Biochemist: Which surface of the target, a putative acetyltransferase from Lachnospiraceae, does this 78-residue minibinder cover?

The target sequence: MDGKAVRPFQAGDLDAVMEIWLSANLQAHSFIPEEYWRENAREVRRLLPEAAVYVREEDGVPVGFIGLQGNYIAGLFVRPDRQSCGIGGELLQFAREQNSCLCLSVYKKNERALDFYLRQGFRIKAWRTDENTGEQEVSMSWRGER

The starting binder: DRVRRALLRVQRLLRRFGMVLDFFGAGPVIKPTRDLSPAEERLFEELERVLRRHRPRYYEPEGAMAAFDDLERVLRAQ

Predicted starting complex, target first:
């Protein structure tokens, strides 16, 4: 390990993880008002430690994380300046090692994330309107070969 | 504590109906994790209405508890 690891979330990670959460969402979801994310950050900060969270770190500093609720990927976030470096793939591979199938939702207008999951072998299953934002979301799933 | 336990109970009940409570995105929302039956679709819509009623108050422990208690109440009535 080159000082790079996926490991369980620790309480000391919370500030860094919330910074990643906010910056990644603001970058990916410009079609949703910025105030929406900032207002929700308090709630996410309070509830995030209650999920199965794993951090990808570099020399002790979180650079991305994944939140799992069973086989549902509640979120996969990489620091904007570290995207396209394979970190998202590492986090997803960690989830695949724990689960024979995975599912998630992604906003249809978040084309980068949608393309990422398609390249990772996820298939589109359905779409629904997110009533909180009025935006369409795409439901996707992946199933392991076993 | 109380909020964590209530959350875990709600998540356990939701899983029986092919759903999960997603709280990583733009606030707590209920997400299907598989295709839902017509009865499950009606339940999903009712649960979404419950959650919308509580949405402005989730950043307070009492507000979160009220939301989770109401969700649990609806789920247990099934």
């Amino acid at each position: 390990m080159d000082g790079k690891a996926v490991r369980p979330f620790q309480a000391g990670d919370l500030d860094a993880v919330m910074e990643i959460w906010l910056s990644a969402n603001l970058q990916a979801h410009s079609f949703i008002p910025e105030e929406y994310w900032r207002e929700n950050a308090r709630e996410v900060r309070r509830l995030l430690p209650e999920a199965a969270v794993y951090v990808r770190e570099e020399d002790g500093v979180p650079v991305g994380f994944i939140g799992l609720q069973g086989n549902y990927i509640a979120g996969l976030f990489v620091r904007p300046d570290r995207q396209s470096c394979g970190i998202g793939g590492e986090l997803l591979q960690f989830a695949r090692e724990q689960n024979s199938c995975l599912c998630l939702s992604v906003y249809k207008k978040n084309e980068r994330a949608l393309d990422f999951y398609l390249r990772q072998g996820f298939r589109i299953k359905a779409w629904r309107t997110d009533e909180n934002t009025g935006e369409q979301e795409v439901s996707m799933s992946w199933r392991g070969e076993r | 504590d109380r909020v964590r336990r209530a959350l875990l109970r709600v998540q356990r009940l939701l899983r029986r109906f092919g759903m999960v409570l997603d709280f990583f995105g733009a606030g707590p929302v209920i997400k299907p994790t598989r295709d839902l039956s017509p009865a499950e679709e009606r339940l999903f819509e009712e649960l979404e209405r419950v959650l919308r009623r509580h949405r402005p108050r989730y950043y307070e422990p009492e507000g979160a508890m009220a939301a989770f208690d109401d969700l649990e109440r609806v789920l247990r009535a099934q």

Structural biologist: It covers a patch of helices and strands with hydrophobic side chains and several glutamates, plus a polar loop. The structures and binding effects here are computed, so they are plausible guesses rather than measurements.

Biochemist: What does the first trial, Phe24Arg in a binder loop, do?

Structural biologist: Predicted binding is far weaker. Phe24 rests against the target's Leu48, Ala51, Val53, Phe65, Gly67 and Ala74, and its backbone hydrogen-bonds to Trp21. With arginine, the binder cannot be placed reliably, probably because this greasy pocket accommodates a charge poorly.

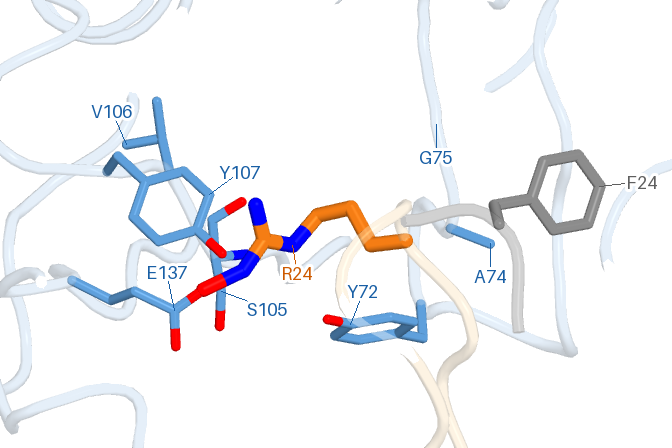
Phe24Arg, with the old side chain gray, the new one orange, and target residues including Tyr72, Ala74 and Tyr107 blue. Each close-up shows one of several predicted models, with close polar atoms joined by dashes; some don't hold up in repeat predictions, and the text doesn't count them.

Biochemist: And Lys31Arg, in the second strand?

Structural biologist: It is predicted to be tolerated, without gain. Both side chains touch the target's Tyr72 and form a salt bridge with its Glu137. Arginine adds a hydrogen bond to Tyr72 but approaches the target's positive Arg128, and these effects may cancel.

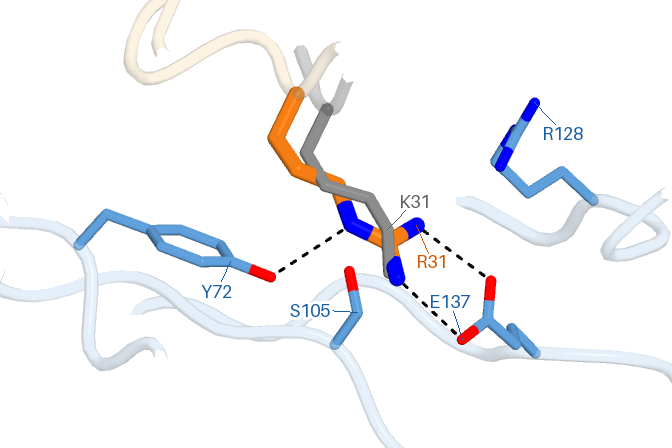
Lys31Arg with target Tyr72, Arg128 and Glu137.

Biochemist: How does Phe23Asn, back in the loop, fare?

Structural biologist: It is inferior by the score. The ring lies against the target's Leu47, Ala51 and Gln69, whereas asparagine reaches only Leu47. A small polar group presumably covers this largely nonpolar spot less well.

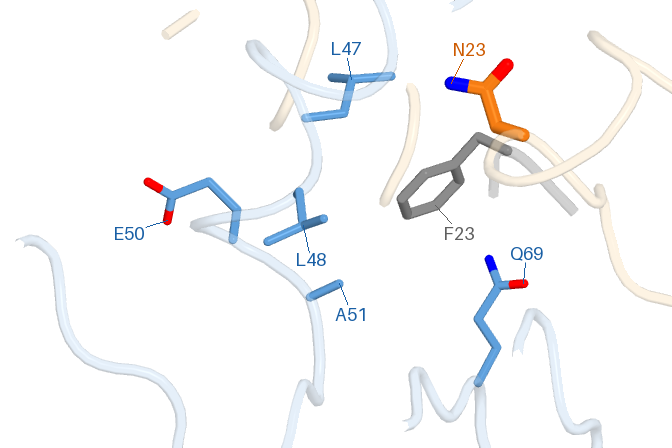
Phe23Asn with target Leu47, Ala51 and Gln69.

Biochemist: What about Pro28His, further along that loop?

Structural biologist: Predicted binding is about the same, so the starting design stays. Histidine keeps proline's contact with the target's Glu43 and adds a hydrogen bond to it, with no evident benefit.

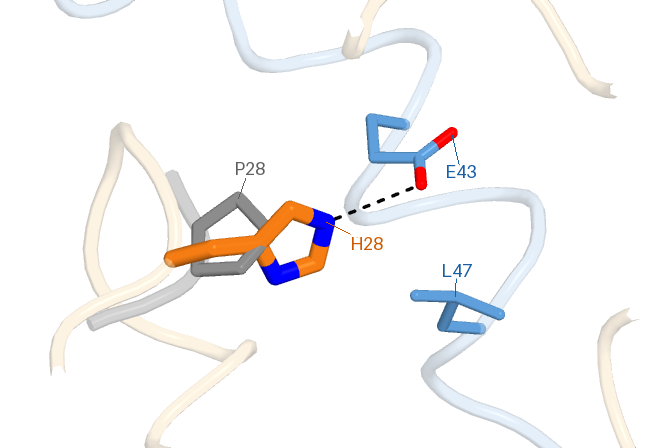
Pro28His with target Glu43 and Leu47.

Biochemist: What happens with Val29Ala, in the second strand?

Structural biologist: Predicted binding is far stronger, and this becomes the best design so far. Valine only grazes the target's Asp130 and Asn132, and alanine just brushes Asn132. Nearby, the backbones of binder Gly25 and Gly27 gain hydrogen bonds to target Asn40 and Asn132, while binder Ala26 loses its bond to target Tyr36. The smaller side chain may let the loop settle more favorably.

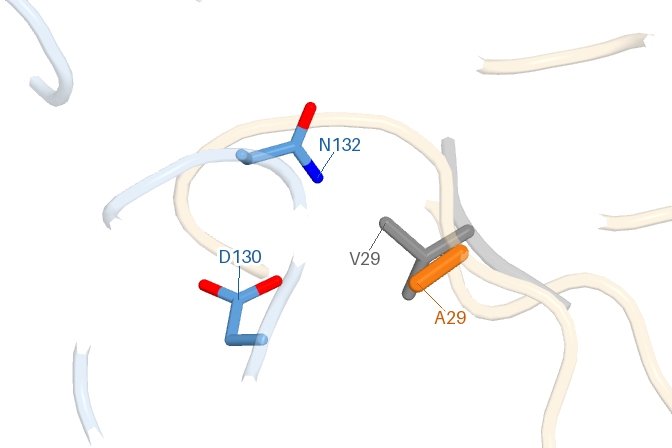
Val29Ala with target Asp130 and Asn132.

Biochemist: On that background, what does Lys31Trp do?

Structural biologist: It is predicted to weaken binding greatly. Tryptophan touches the target's Tyr72, Ser105, Arg128, Glu137 and Ser139, but gives up the Glu137 salt bridge and Tyr72 hydrogen bond. The bonds from binder Gly25 and Gly27 also vanish, suggesting that its bulk displaces the loop.

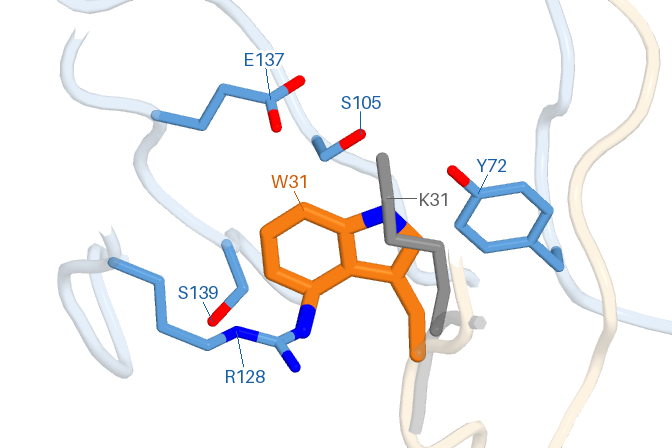
Lys31Trp with target Tyr72, Ser105, Arg128 and Glu137.

Biochemist: And Glu60Asp, in the loop after the second helix?

Structural biologist: The prediction hardly moves. Glutamate merely skims the target's Arg42 and Glu43, and the shorter aspartate makes no consistent contact, so there seems little to lose.

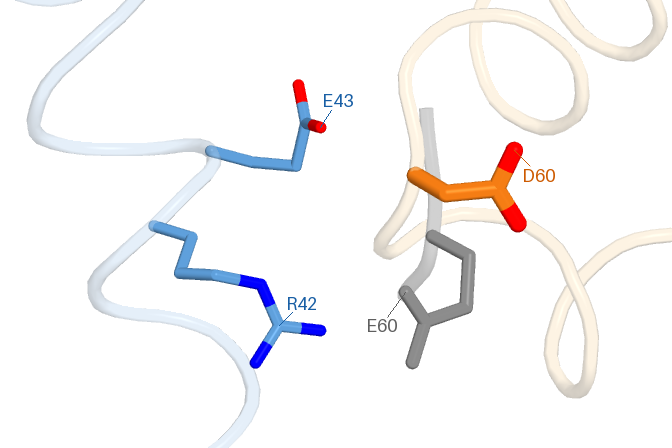
Glu60Asp with target Arg42 and Glu43.

Biochemist: How does the loop edit Gly27Ser compare?

Structural biologist: It is level by the score. Like glycine, serine hydrogen-bonds to the target's Asn132, and it also leans against that residue. Binder Pro28, however, loses its backbone bond there, perhaps making an even trade.

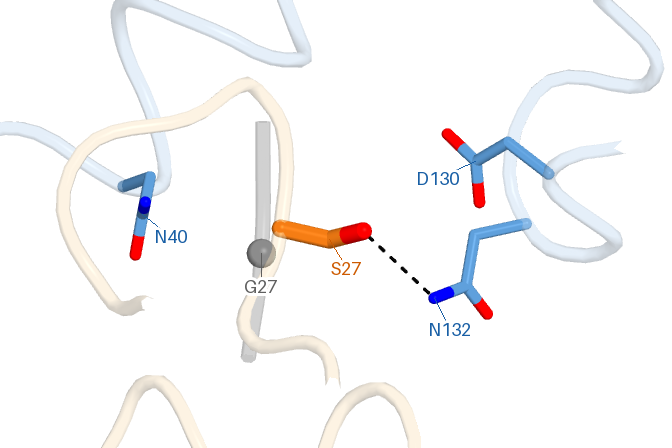
Gly27Ser with target Asn40, Asp130 and Asn132.

Biochemist: And Gly27Ala?

Structural biologist: It too is predicted to be tolerated, and glycine stays. Alanine nestles against the target's Asn132, while the backbone bonds to it from binder positions 27 and 28 go. Binder Phe23 gains a backbone bond to target Asn40, which may compensate.

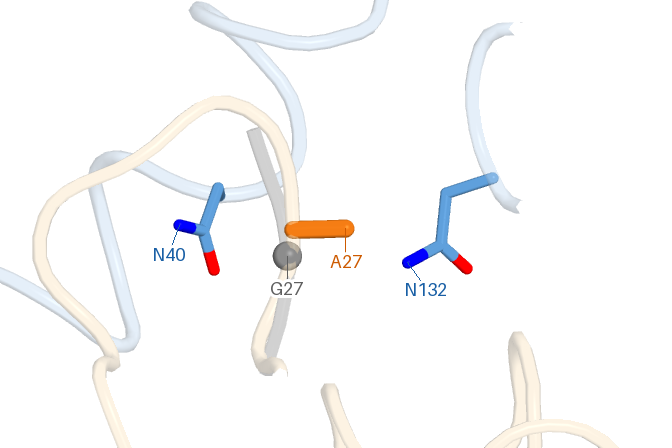
Gly27Ala with target Asn40 and Asn132.

Biochemist: What about Arg55Leu, in the second helix?

Structural biologist: It is predicted to boost binding and is carried forward. Arginine contacts the target's Asn132, whereas leucine lies against Glu131 too. Binder Phe23 also gains contact with target Leu48 and a backbone bond to Asn40, although some hydrogen bonds to Asn132 are lost. A compact nonpolar side chain may fit this target loop better.

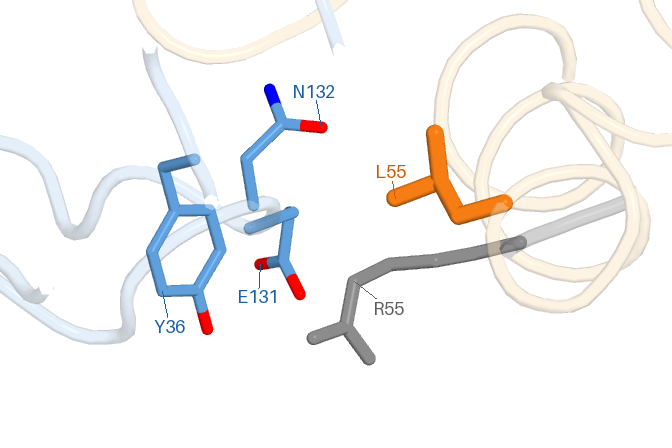
Arg55Leu with target Tyr36, Glu131 and Asn132.

Biochemist: What does Tyr59Asp, in the following loop, do?

Structural biologist: Predicted binding is essentially unchanged. Tyrosine lies along the target's Glu39, Asn40 and Glu43, hydrogen-bonding to Asn40. Aspartate sits by the like-charged Glu39 but gains a backbone bond to target Arg42, possibly offsetting the losses.

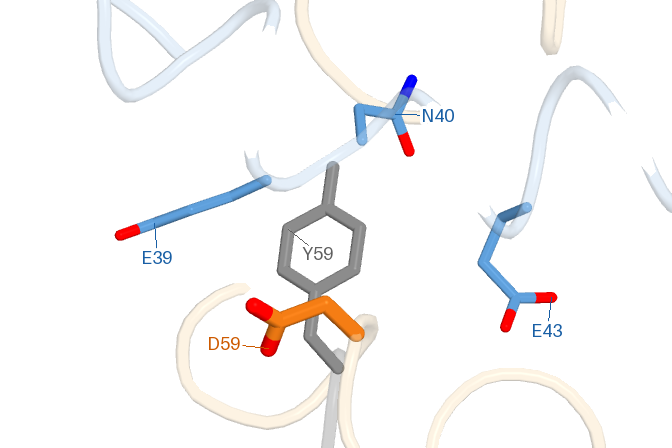
Tyr59Asp with target Glu39, Asn40 and Glu43.

Biochemist: And Thr33Lys, just past the second strand?

Structural biologist: It is predicted to be neutral, so threonine stays. Threonine touches the target's Cys103 and makes a backbone hydrogen bond to Asn71; lysine exchanges these for contact with Tyr72.

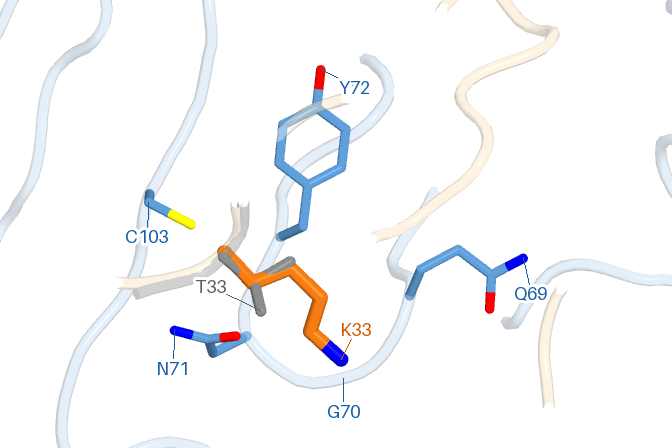
Thr33Lys with target Asn71, Tyr72 and Cys103.

Biochemist: How does Leu8Arg, in the first helix, fare?

Structural biologist: It is superior by the score and joins the best design so far. Leucine simply abuts the target's Glu50, while arginine forms a salt bridge with it. A positive charge likely suits that carboxylate better than a hydrocarbon does.

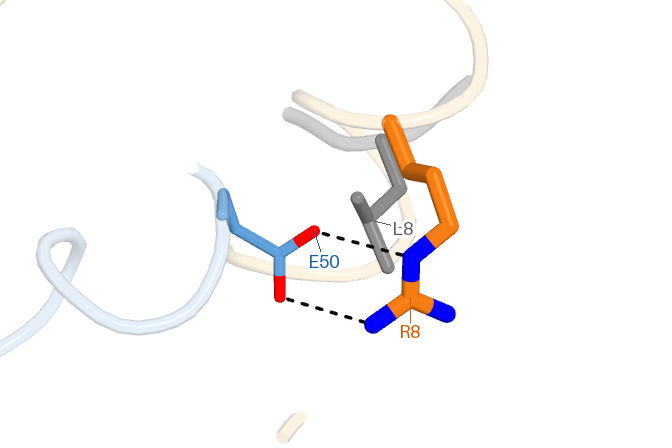
Leu8Arg with target Glu50.

Biochemist: What comes of Pro28Gln?

Structural biologist: It is predicted to be severely damaging. Its backbone bond to the target's Asn132 survives, but binder Phe23 and Gly25 lose theirs to target Asn40. The loop may shift, yet histidine is tolerated here in the starting design, so losing proline's rigidity is not a full explanation. The particular side chain or the intervening edits may matter.

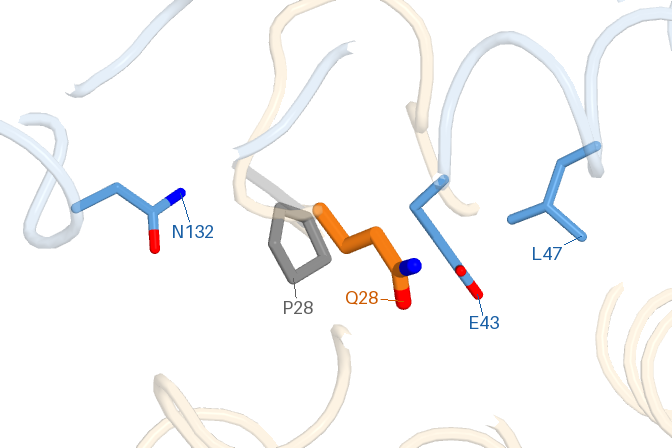
Pro28Gln with target Glu43, Leu47 and Asn132.

Biochemist: And Ala26Met, in the same loop?

Structural biologist: Predicted binding is weaker. Methionine keeps alanine's contacts with the target's Tyr36 and Trp37, reaches Ile32 and Thr133, and makes a backbone bond to Asn132. But binder Phe23 and Pro28 lose their backbone bonds to the target, so the extra bulk may push the loop out of position.

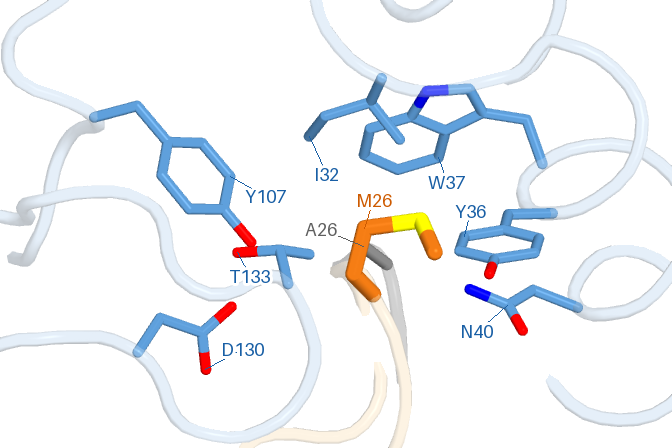
Ala26Met with target Ile32, Tyr36, Trp37 and Thr133.

Biochemist: What about Asp22Leu, in the first strand?

Structural biologist: It is predicted to diminish binding. Aspartate hydrogen-bonds to the target's Tyr72; leucine touches Tyr72 and Ala74 but cannot make that bond. Binder Lys31 loses its own bond to Tyr72, hinting that aspartate supports a small polar network.

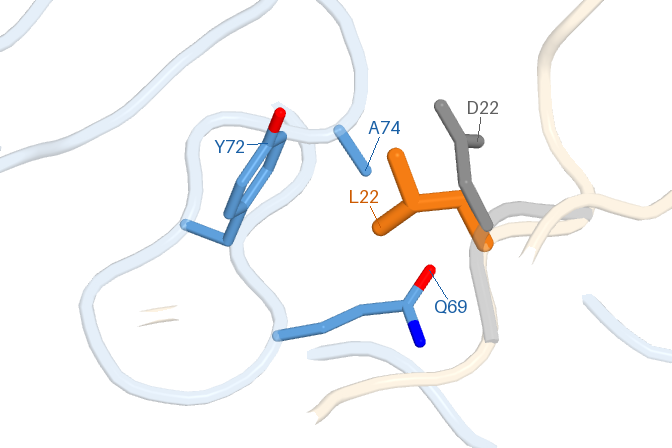
Asp22Leu with target Gln69, Tyr72 and Ala74.

Biochemist: How does Lys31Gln compare?

Structural biologist: It is about equal by the score and is not kept. Glutamine still lies against the target's Tyr72, but trades the Tyr72 hydrogen bond and Glu137 salt bridge for a bond to Ser105. The positive charge thus appears dispensable.

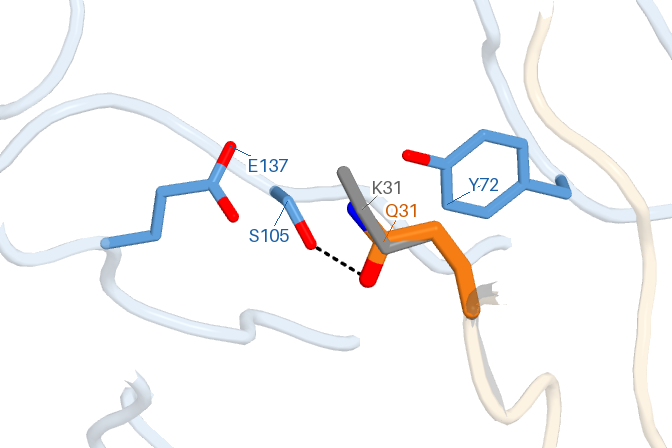
Lys31Gln with target Tyr72, Ser105 and Glu137.

Biochemist: Which design is best overall?

Structural biologist: The one carrying Val29Ala, Arg55Leu and Leu8Arg. Its predicted binding is far stronger than the start's, and its interface is modelled with confidence.

Its sequence: DRVRRALRRVQRLLRRFGMVLDFFGAGPAIKPTRDLSPAEERLFEELERVLRRHLPRYYEPEGAMAAFDDLERVLRAQ

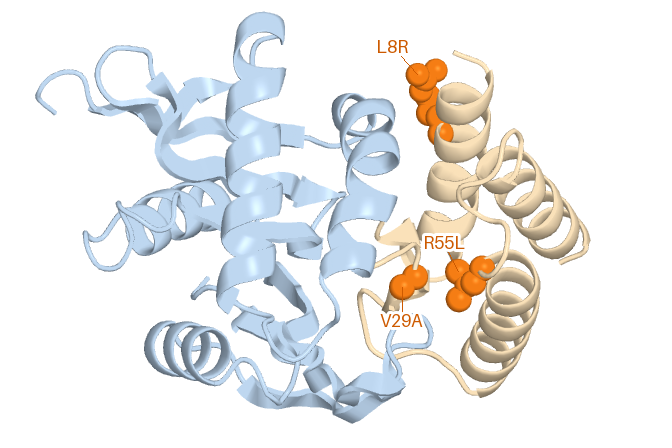
The final complex, with the target pale blue, the binder pale orange, and the Leu8Arg, Val29Ala and Arg55Leu side chains as orange spheres.

Biochemist: So what does this target want from a binder?

Structural biologist: The predictions favor phenylalanines at binder positions 23 and 24 over the hydrophobic patch around the target's Leu47 and Leu48, in a loop whose backbone hydrogen-bonds to target Asn40 and Asn132. They favor small side chains at binder positions 26 and 29, proline retained at 28, and leucine at 55. The target's Tyr72 is best served by a hydrogen-bonding aspartate at 22 and a slender polar side chain at 31, and its Glu50 by a positive charge at 8.

Binder positions 27, 33, 59 and 60 tolerate the substitutions tried. The predictions argue against a charge at 24, a small polar residue at 23, leucine at 22, glutamine at 28, and bulk at 26 or 31, where extra contacts come with the loss of backbone hydrogen bonds in the loop.